The starting design was a 115-residue nanobody modelled against a beta-lactamase from Pedobacter. It sat with its CDR2 alongside a target strand and its CDR3 against a neighbouring patch.

Target sequence: MHYLFSFLLCLSSLVSFSQNPKIKIKHLTGDLYTYTTYNTYKGAVTDANAVYLVTNKGVVVIDAPWDATQFEPFLDSIQARHHQKVVLAIATHSHGDRAGGLAFFKSKGISTYTSKLTDEILKASKAPRAAHTFANDTTFTVGQYKINTYYAGKGHTKDNLTIWFPKDKVLFGGCLIKSTRATDLGYIAESDLAAWPKSIEKLKQKYPDTKFVVTGHDAWGNRESLAYTQKLLREKK

Starting nanobody: QLQLVESGGGLVQAGGSMRLSCAASRNIVNYDMGWHRQAPGKQRELVAKIMGDILIIADSVKGRFTISRDNTKNTVYLQMNSLKVEDTAVYYCAANYFGSPPYYWGQGTQVTVSS

Backbone model:
């Protein structure tokens, strides 16, 4: 007659279902915020930068989180920080770190937009599409703010769009513009290396008073990243 | 089902003005209302849209065209000033409920700008 001690050794196996860092939100200037999400790319955790604008009529988001596990946390963070809803989302080209969250935003009743060129690429690849499209160069007025979309030309992709915030003199360069910390051009299999420097030259001429440039990846800062990206393109082997 | 009927199209000289109207068959308070156009040989494109307090204007018409709505008359307007030959198109009124499909379309109204 033996009573076994019921040692319930609950060794819960630590199964991590998310290996990437959580979303980071930082104030940029005025009512503009950057948000950064992470994903694994070629075996390394890689960042992707995006922006949102807080208006008196709701929040405008430029691009989507790259990490699907951060979709709900992103919206929750905006609600917690600003007590406002996202009313509009614009994706700046067809890649997953830009357009990959369009279906999620749409499922939340957010009005989603891409250029017609980006929409054609998403349709051809059978990827989720925005609900709406616009011409390459379009002005959105949301509350007290204007937001200008601009297609400077081919570069990182054939559809890469930039976003200008005229009040704050901020250019969201997306993946068209590389960080001054970048040592290479990254993914270029869909790039137009001949057109890319000319597209950047158009940006410089269009927005000569740019104060900040938000790059698609890595550290961002002032307008030096425009010329720096052209330097990387000149040095490409 | 929402029905949309455009009016006000026709022939106008370059530099002239024209106002398009879109009458809706029911209350439009909860609808996003817009104007699209299709020029010969081109895809239909967004010209202007009003979504509650959000305005969307194609840069090709910015400063020349103005969208407005009158919810008491269930009507949306497109005021077109400083018209150019390249504004020649069929103009369509469009509506969607709170940013969601389906889109409702009018029959279109022809705008012809002569030099």
């Amino acid at each position: 007659m033996h009573y076994l001690f019921s040692f319930l050794l609950c060794l819960s196996s630590l199964v991590s279902f998310s290996q990437n860092p959580k979303i980071k939100i930082k104030h940029l200037t005025g009512d503009l915020y950057t948000y950064t999400t992470y994903n694994t790319y070629k075996g390394a955790v890689t960042d992707a930068n995006a922006v949102y604008l807080v208006t008196n009529k709701g929040v405008v988001v430029i691009d989507a989180p790259w990490d699907a596990t951060q979709f709900e946390p992103f919206l929750d963070s905006i609600q917690a920080r600003h007590h406002q809803k996202v009313v509009l989302a614009i994706a700046t080209h067809s890649h997953g770190d830009r357009a990959g969250g369009l279906a999620f935003f749409k499922s939340k009743g957010i009005s989603t937009y891409t250029s017609k060129l980006t929409d054609e690429i998403l349709k051809a690849s059978k990827a989720p599409r925005a609900a709406h499209t616009f011409a390459n160069d379009t002005t959105f007025t949301v509350g007290q703010y204007k937001i200008n979309t601009y297609y400077a030309g081919k570069g990182h992709t054939k559809d890469n769009l930039t976003i200008w915030f005229p009040k704050d003199k901020v250019l969201f360069g997306g993946c068209l513009i590389k960080s001054t910390r970048a040592t290479d051009l990254g993914y270029i299999a869909e790039s137009d290396l001949a057109a890319w420097p000319k597209s950047i030259e158009k940006l410089k001429q269009k927005y000569p008073d740019t104060k900040f440039v938000v790059t698609g990846h890595d550290a961002w800062g002032n307008r030096e990243s425009l010329a720096y990206t052209q330097k990387l393109l000149r040095e490409k082997k | 089902q929402l029905q949309l009927v455009e009016s006000g199209g026709g022939l106008v000289q370059a530099g002239g003005s024209m106002r398009l109207s879109c009458a809706a068959s029911r209350n439009i308070v909860n609808y996003d209302m817009g104007w699209h156009r299709q020029a010969p040989g081109k895809q239909r494109e967004l010209v202007a849209k009003i979504m509650g307090d959000i305005l969307i204007i194609a840069d090709s018409v910015k400063g020349r065209f103005t969208i407005s709505r009158d919810n008491t008359k269930n009507t949306v307007y497109l005021q077109m000033n400083s018209l150019k030959v390249e504004d020649t198109a069929v103009y369509y009124c469009a509506a969607n409920y709170f940013g969601s499909p389906p889109y409702y379309w009018g029959q279109g109204t022809q705008v012809t700008v002569s030099s």

Residues are numbered sequentially along each chain, not by an antibody scheme. Binder L55, I57 and D59 paired backbone to backbone with target T141, T139 and D137, respectively, and framework K62 also hydrogen-bonded to target T139. Binder I54 and I56 supplied hydrophobic packing, while D53 formed a salt bridge with target K57. Binder K49 and M51 met target Y113, CDR3 reached target H132, and framework Q43 rested on target K116. All structures and changes in binding described here were computational predictions, and none was checked by experiment.

The first mutant, S100→L in CDR3, ranked far worse than the start. The serine had made no lasting contact with the target, and with leucine the nanobody could not be placed reliably. The contacts did not explain the loss.

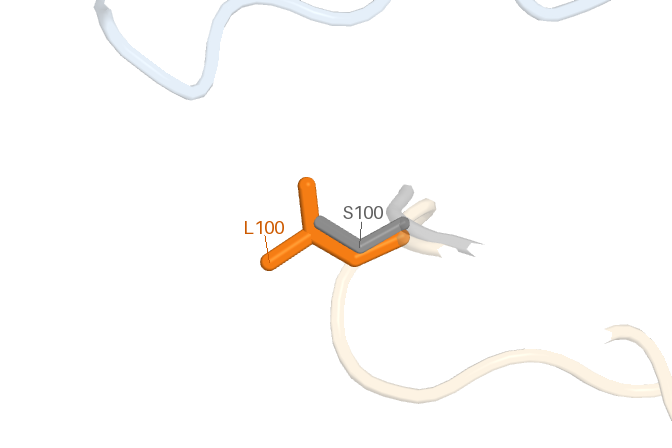
S100→L overlaid on the earlier pose, with the old side chain gray and the new one orange; target residues, blue in close-ups, are too distant to appear here. In every panel, a dashed line is a polar contact in that particular model; the text counts only contacts that most of the models share.

Combining I57→M in CDR2 with N96→G in CDR3 was predicted to impair binding. I57 had paired with the backbone of target T139, while N96 had only grazed target H132. The mutant's position was uncertain. Losing a strand-favouring isoleucine or loosening the loop with glycine could each have contributed.

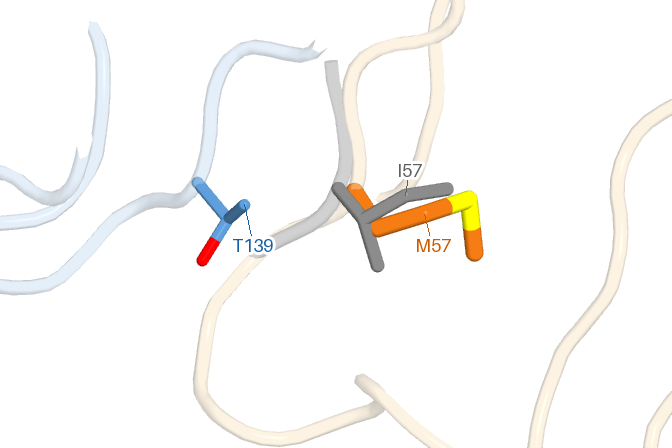
I57→M overlaid on the earlier pose, beside target T139.

D53→E in CDR2 with Y103→W in CDR3 gave a large predicted loss. D53 had formed the salt bridge to target K57, and Y103 had both packed against and hydrogen-bonded to target H132. No dependable arrangement emerged for the mutant. Glutamate keeps the charge but reaches farther, and tryptophan is bulkier and lacks the hydroxyl, so either may have fitted poorly.

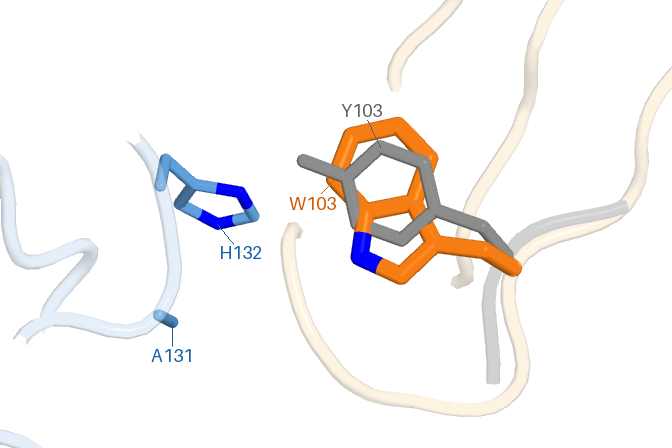
Y103→W overlaid on the earlier pose, near target A131 and H132.

The CDR2 pair D53→K and L55→D was predicted to be strongly deleterious. The first put a positive charge where aspartate had met target K57. The second put a poor strand former where leucine had paired with target T141. Charge repulsion and weaker pairing were both plausible, but the modelled complex was too uncertain to distinguish them.

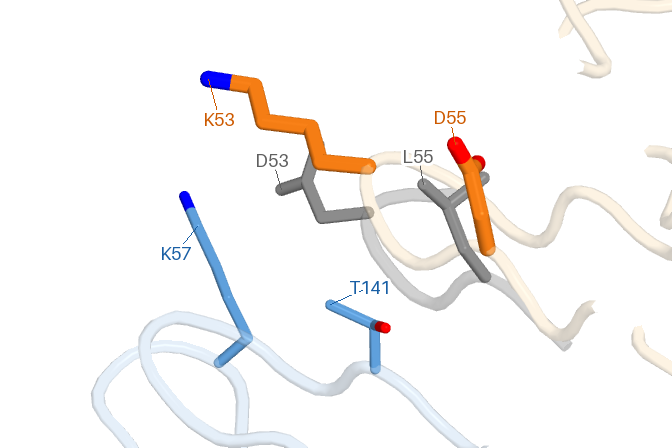
D53→K and L55→D overlaid on the earlier pose, with target K57 and T141.

A mutant carrying N96→Y and Y103→F in CDR3 ranked far worse. Both original residues had lain by target H132, and the mutant found no clear position. Phenylalanine lacks tyrosine's hydrogen-bonding hydroxyl, and a new ring at 96 might have crowded the loop, though neither effect was isolated.

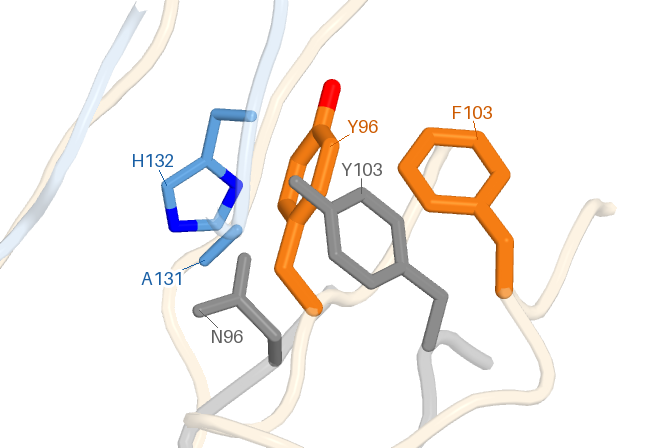
N96→Y and Y103→F, with target A131 and H132.

F98→H together with S100→L in CDR3 was predicted to improve binding greatly, and this became the best design so far. Neither position held a steady target contact before or after, so direct contacts did not account for the gain. Since S100→L alone had ranked far worse, H98 made the difference in this background, perhaps by altering the loop's preferred shape. Whether it needed the leucine was not tested. Both mutations were carried forward.

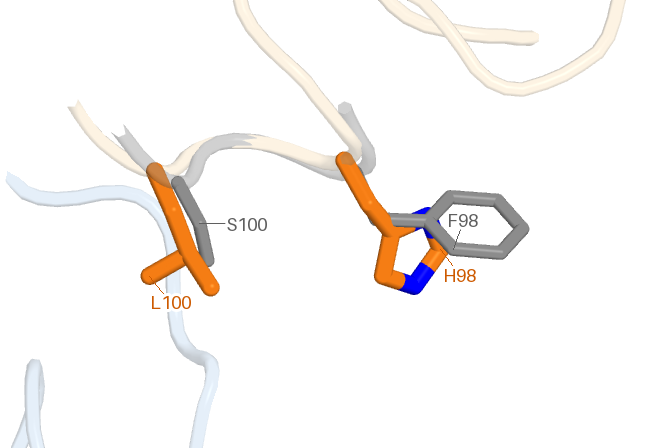
F98→H and S100→L, with no target residue near enough to draw.

Against this new background, I56→T in CDR2 with G99→D in CDR3 was predicted to be severely damaging. I56 had packed against target Y113 and F140, and the G99 backbone had hydrogen-bonded to target H132. The mutant had no reliable placement. Threonine may have been too polar for the aromatic patch, or aspartate may have restricted a turn that glycine allowed.

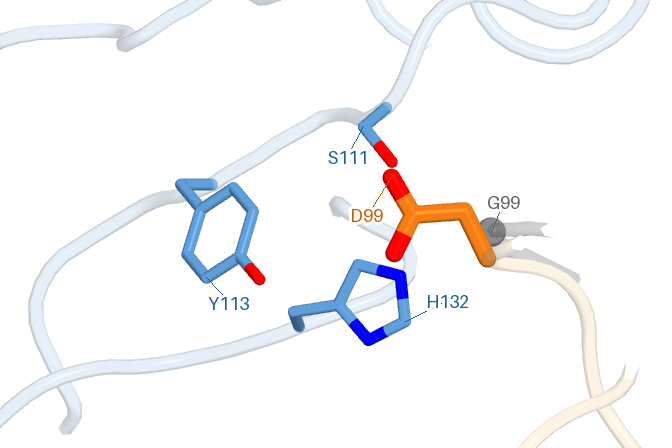
G99→D overlaid on the earlier pose, near target S111, Y113 and H132.

L55→D and I56→L, adjacent in CDR2, together ranked far below the best design so far. The original residues had joined backbone pairing at target T141 to packing on target Y113 and F140, and neither interaction could be established in the mutant. Both replacements favour an extended strand less than their predecessors, which may have unsettled this segment.

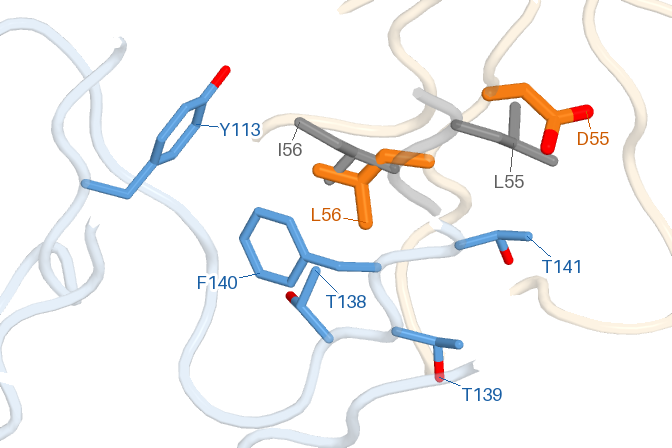
L55→D and I56→L overlaid on the earlier pose, with target Y113 and T138 through T141.

I57→L alone brought a large predicted loss. Isoleucine had contacted target T139 through backbone hydrogen bonding, which leucine could in principle retain, yet the binding mode became uncertain. Isoleucine branches at its beta carbon and favours an extended backbone, so its role may have been to hold CDR2 in shape for pairing.

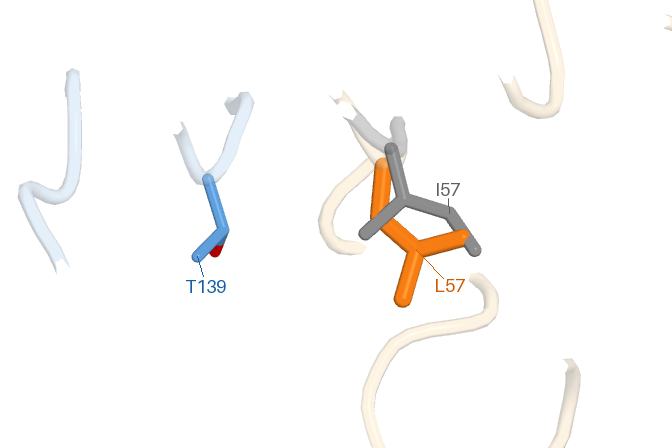
I57→L beside target T139.

K49→Y with I57→H, both in CDR2, was predicted to impair binding sharply. In the best design so far, K49 hydrogen-bonded to target Y113 and H132, and I57 paired with target T139. The mutant gave no trustworthy complex. A rigid ring might not have reproduced lysine's flexible reach, and histidine again removed the branching at 57.

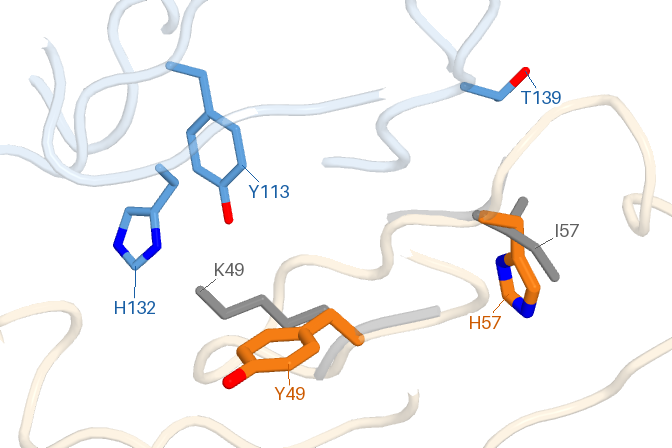
K49→Y and I57→H, with target Y113, H132 and T139.

The CDR3 mutations H98→N and P101→G were predicted to be highly deleterious together. H98 had no persistent target contact, whereas P101 had rested on target A131. With both replaced, the nanobody's position was unresolved. Glycine would remove proline's packing surface and rigidity, but losing H98 could also have mattered.

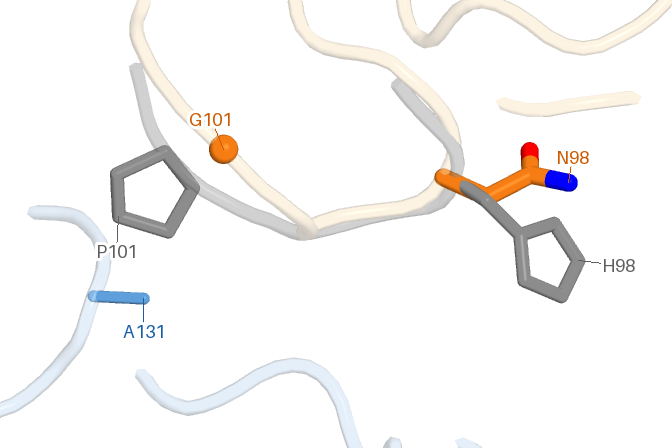
H98→N and P101→G overlaid on the earlier pose, near target A131.

G99→R plus Y103→F ranked far worse. Both CDR3 positions had hydrogen-bonded to target H132, G99 through its backbone, and the mutant could not be positioned with confidence. Arginine may have been too large for the space glycine occupied, although its effect could not be separated from the loss of the tyrosine hydroxyl.

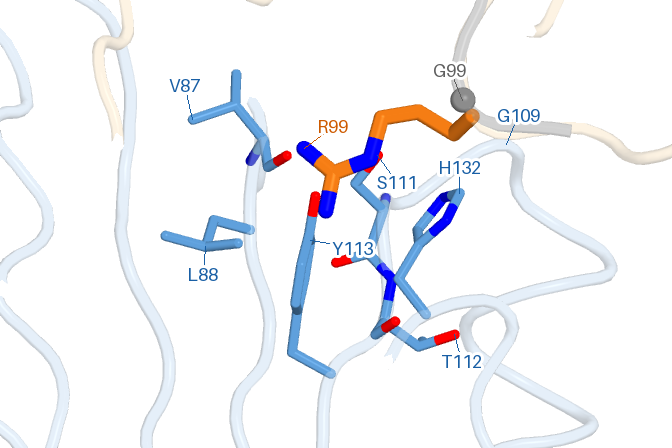
G99→R overlaid on the earlier pose, among target residues including V87, L88, S111, Y113 and H132.

On its own, K49→L was predicted to be very damaging. Leucine has no side-chain group able to replace lysine's hydrogen bonds to target Y113 and H132, and no well-defined complex remained. This suggested that the site suited a long, polar side chain, at least in this background.

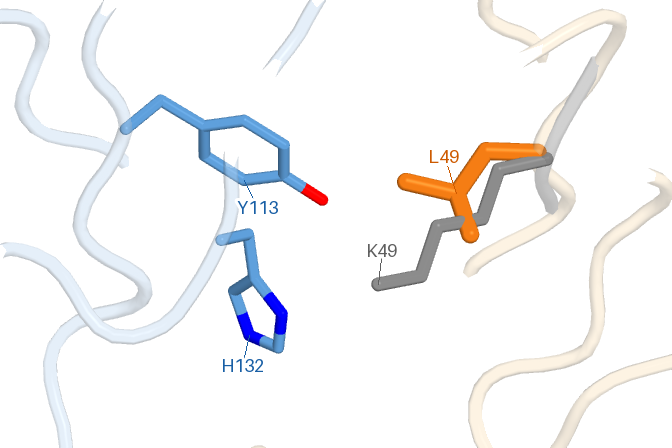
K49→L overlaid on the earlier pose, with target Y113 and H132.

The single mutation I56→L produced a large predicted loss. Isoleucine had nestled against target Y113 and F140, whereas the leucine mutant lacked a dependable placement. The two residues have the same size and similar hydrophobicity, which pointed to side-chain shape or strand preference. It also showed that I56→L could rank far worse without the accompanying L55→D.

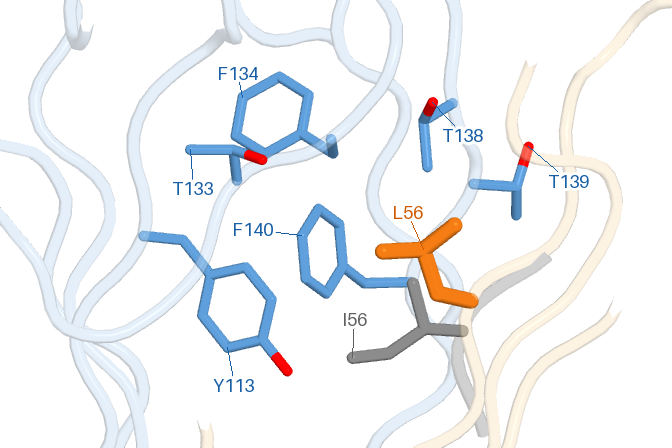
I56→L among target residues including Y113, F134 and F140.

M51→A in CDR2 was predicted to be beneficial and was carried forward into the best design so far. Methionine had packed against target S111 and Y113, while alanine made no steady contact. The salt bridge from binder D53 to target K57 also disappeared. These lost contacts did not explain the gain, though a smaller side chain may have let the surrounding interface settle more comfortably.

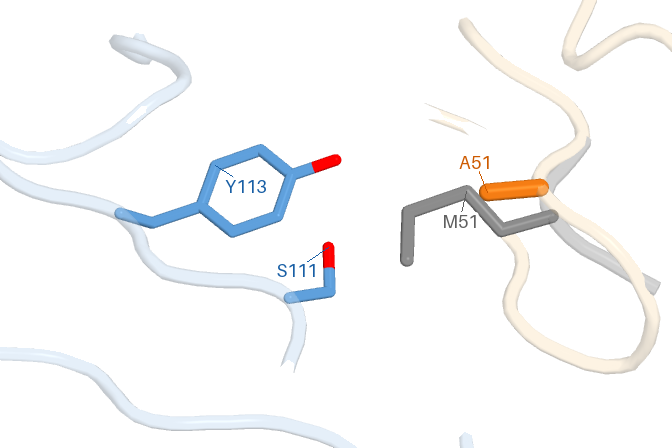
M51→A beside target S111 and Y113.

K49→Y with I54→S, both in CDR2, ranked far worse than that design. K49 had hydrogen-bonded to target Y113 and H132, and I54 had packed against target V142. The nanobody adopted a different pose, with Y49 against target A68 and S54 against target T69. Removing polar and hydrophobic contacts together may have made the original site less favourable.

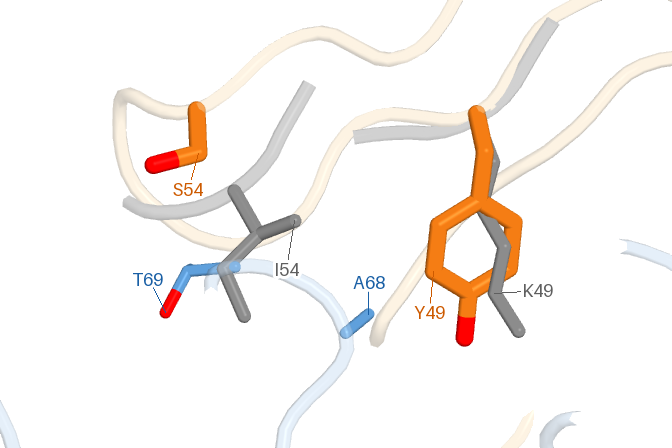
K49→Y and I54→S near target A68 and T69, with the old binder overlaid on the new pose.

I56→V in CDR2 with Y103→R in CDR3 was predicted to improve binding, and both were kept. Valine retained the packing on target F140 but not on Y113, and arginine made no steady contact where tyrosine had engaged target H132. Elsewhere, binder R44 and L100 gained backbone hydrogen bonds to target K116 and H132, respectively, and binder L55 gained packing on target T141. Binder L46 lost its contact with target F134, and binder K49 lost its hydrogen bonds to target Y113 and H132. Valine is both beta-branched and hydrophobic, unlike leucine or threonine, which may explain why it was accommodated. Neither mutation could be credited alone.

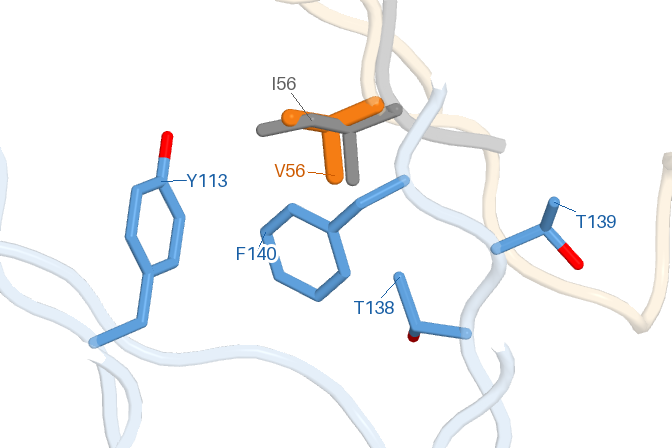
I56→V with target Y113, T138, T139 and F140.

This mutant was the best design overall. Carrying M51→A, I56→V, F98→H, S100→L and Y103→R, it ranked far better than the start and had a confidently predicted interface.

Final nanobody: QLQLVESGGGLVQAGGSMRLSCAASRNIVNYDMGWHRQAPGKQRELVAKIAGDILVIADSVKGRFTISRDNTKNTVYLQMNSLKVEDTAVYYCAANYHGLPPRYWGQGTQVTVSS

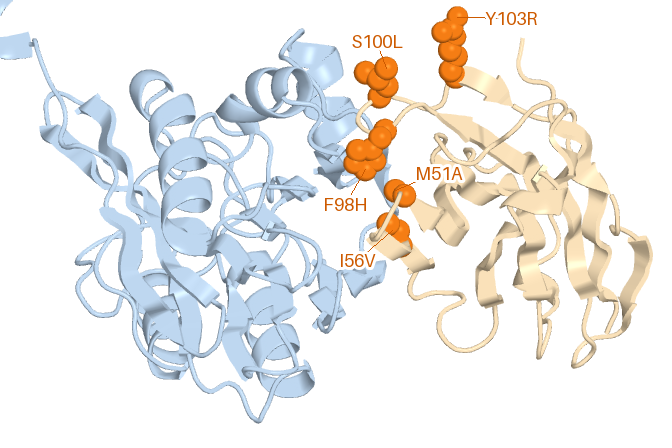
The whole final complex, with the target pale blue, the binder pale orange and the side chains that differ from the start as orange spheres.

The predictions favoured a binder that paired with the target's D137 to T141 segment through the backbones of L55, I57 and D59, with binder D59 and K62 also gripping target T139. Hydrophobic, beta-branched side chains suited this stretch: I54 against target V87, L88 and V142, valine or isoleucine at 56 against target F140, and isoleucine at 57. Alanine was preferred to methionine at binder position 51. In CDR3, P101 and P102 packed against target A131 and H132, respectively, and the L100 backbone bonded to H132, although leucine there was favoured only alongside H98.

The clearest changes to avoid were leucine at binder positions 49, 56 or 57, each a large predicted loss alone. Lysine remained the favoured residue at 49, even though its hydrogen bonds were absent from the final model. Aspartate at 55, polar residues at 54 or 56, and replacements of G99 or P101 were disfavoured only in combinations, so those warnings were less certain. The best design did without the D53 salt bridge and the Y103 contacts, but it kept the backbone pairing along the target strand.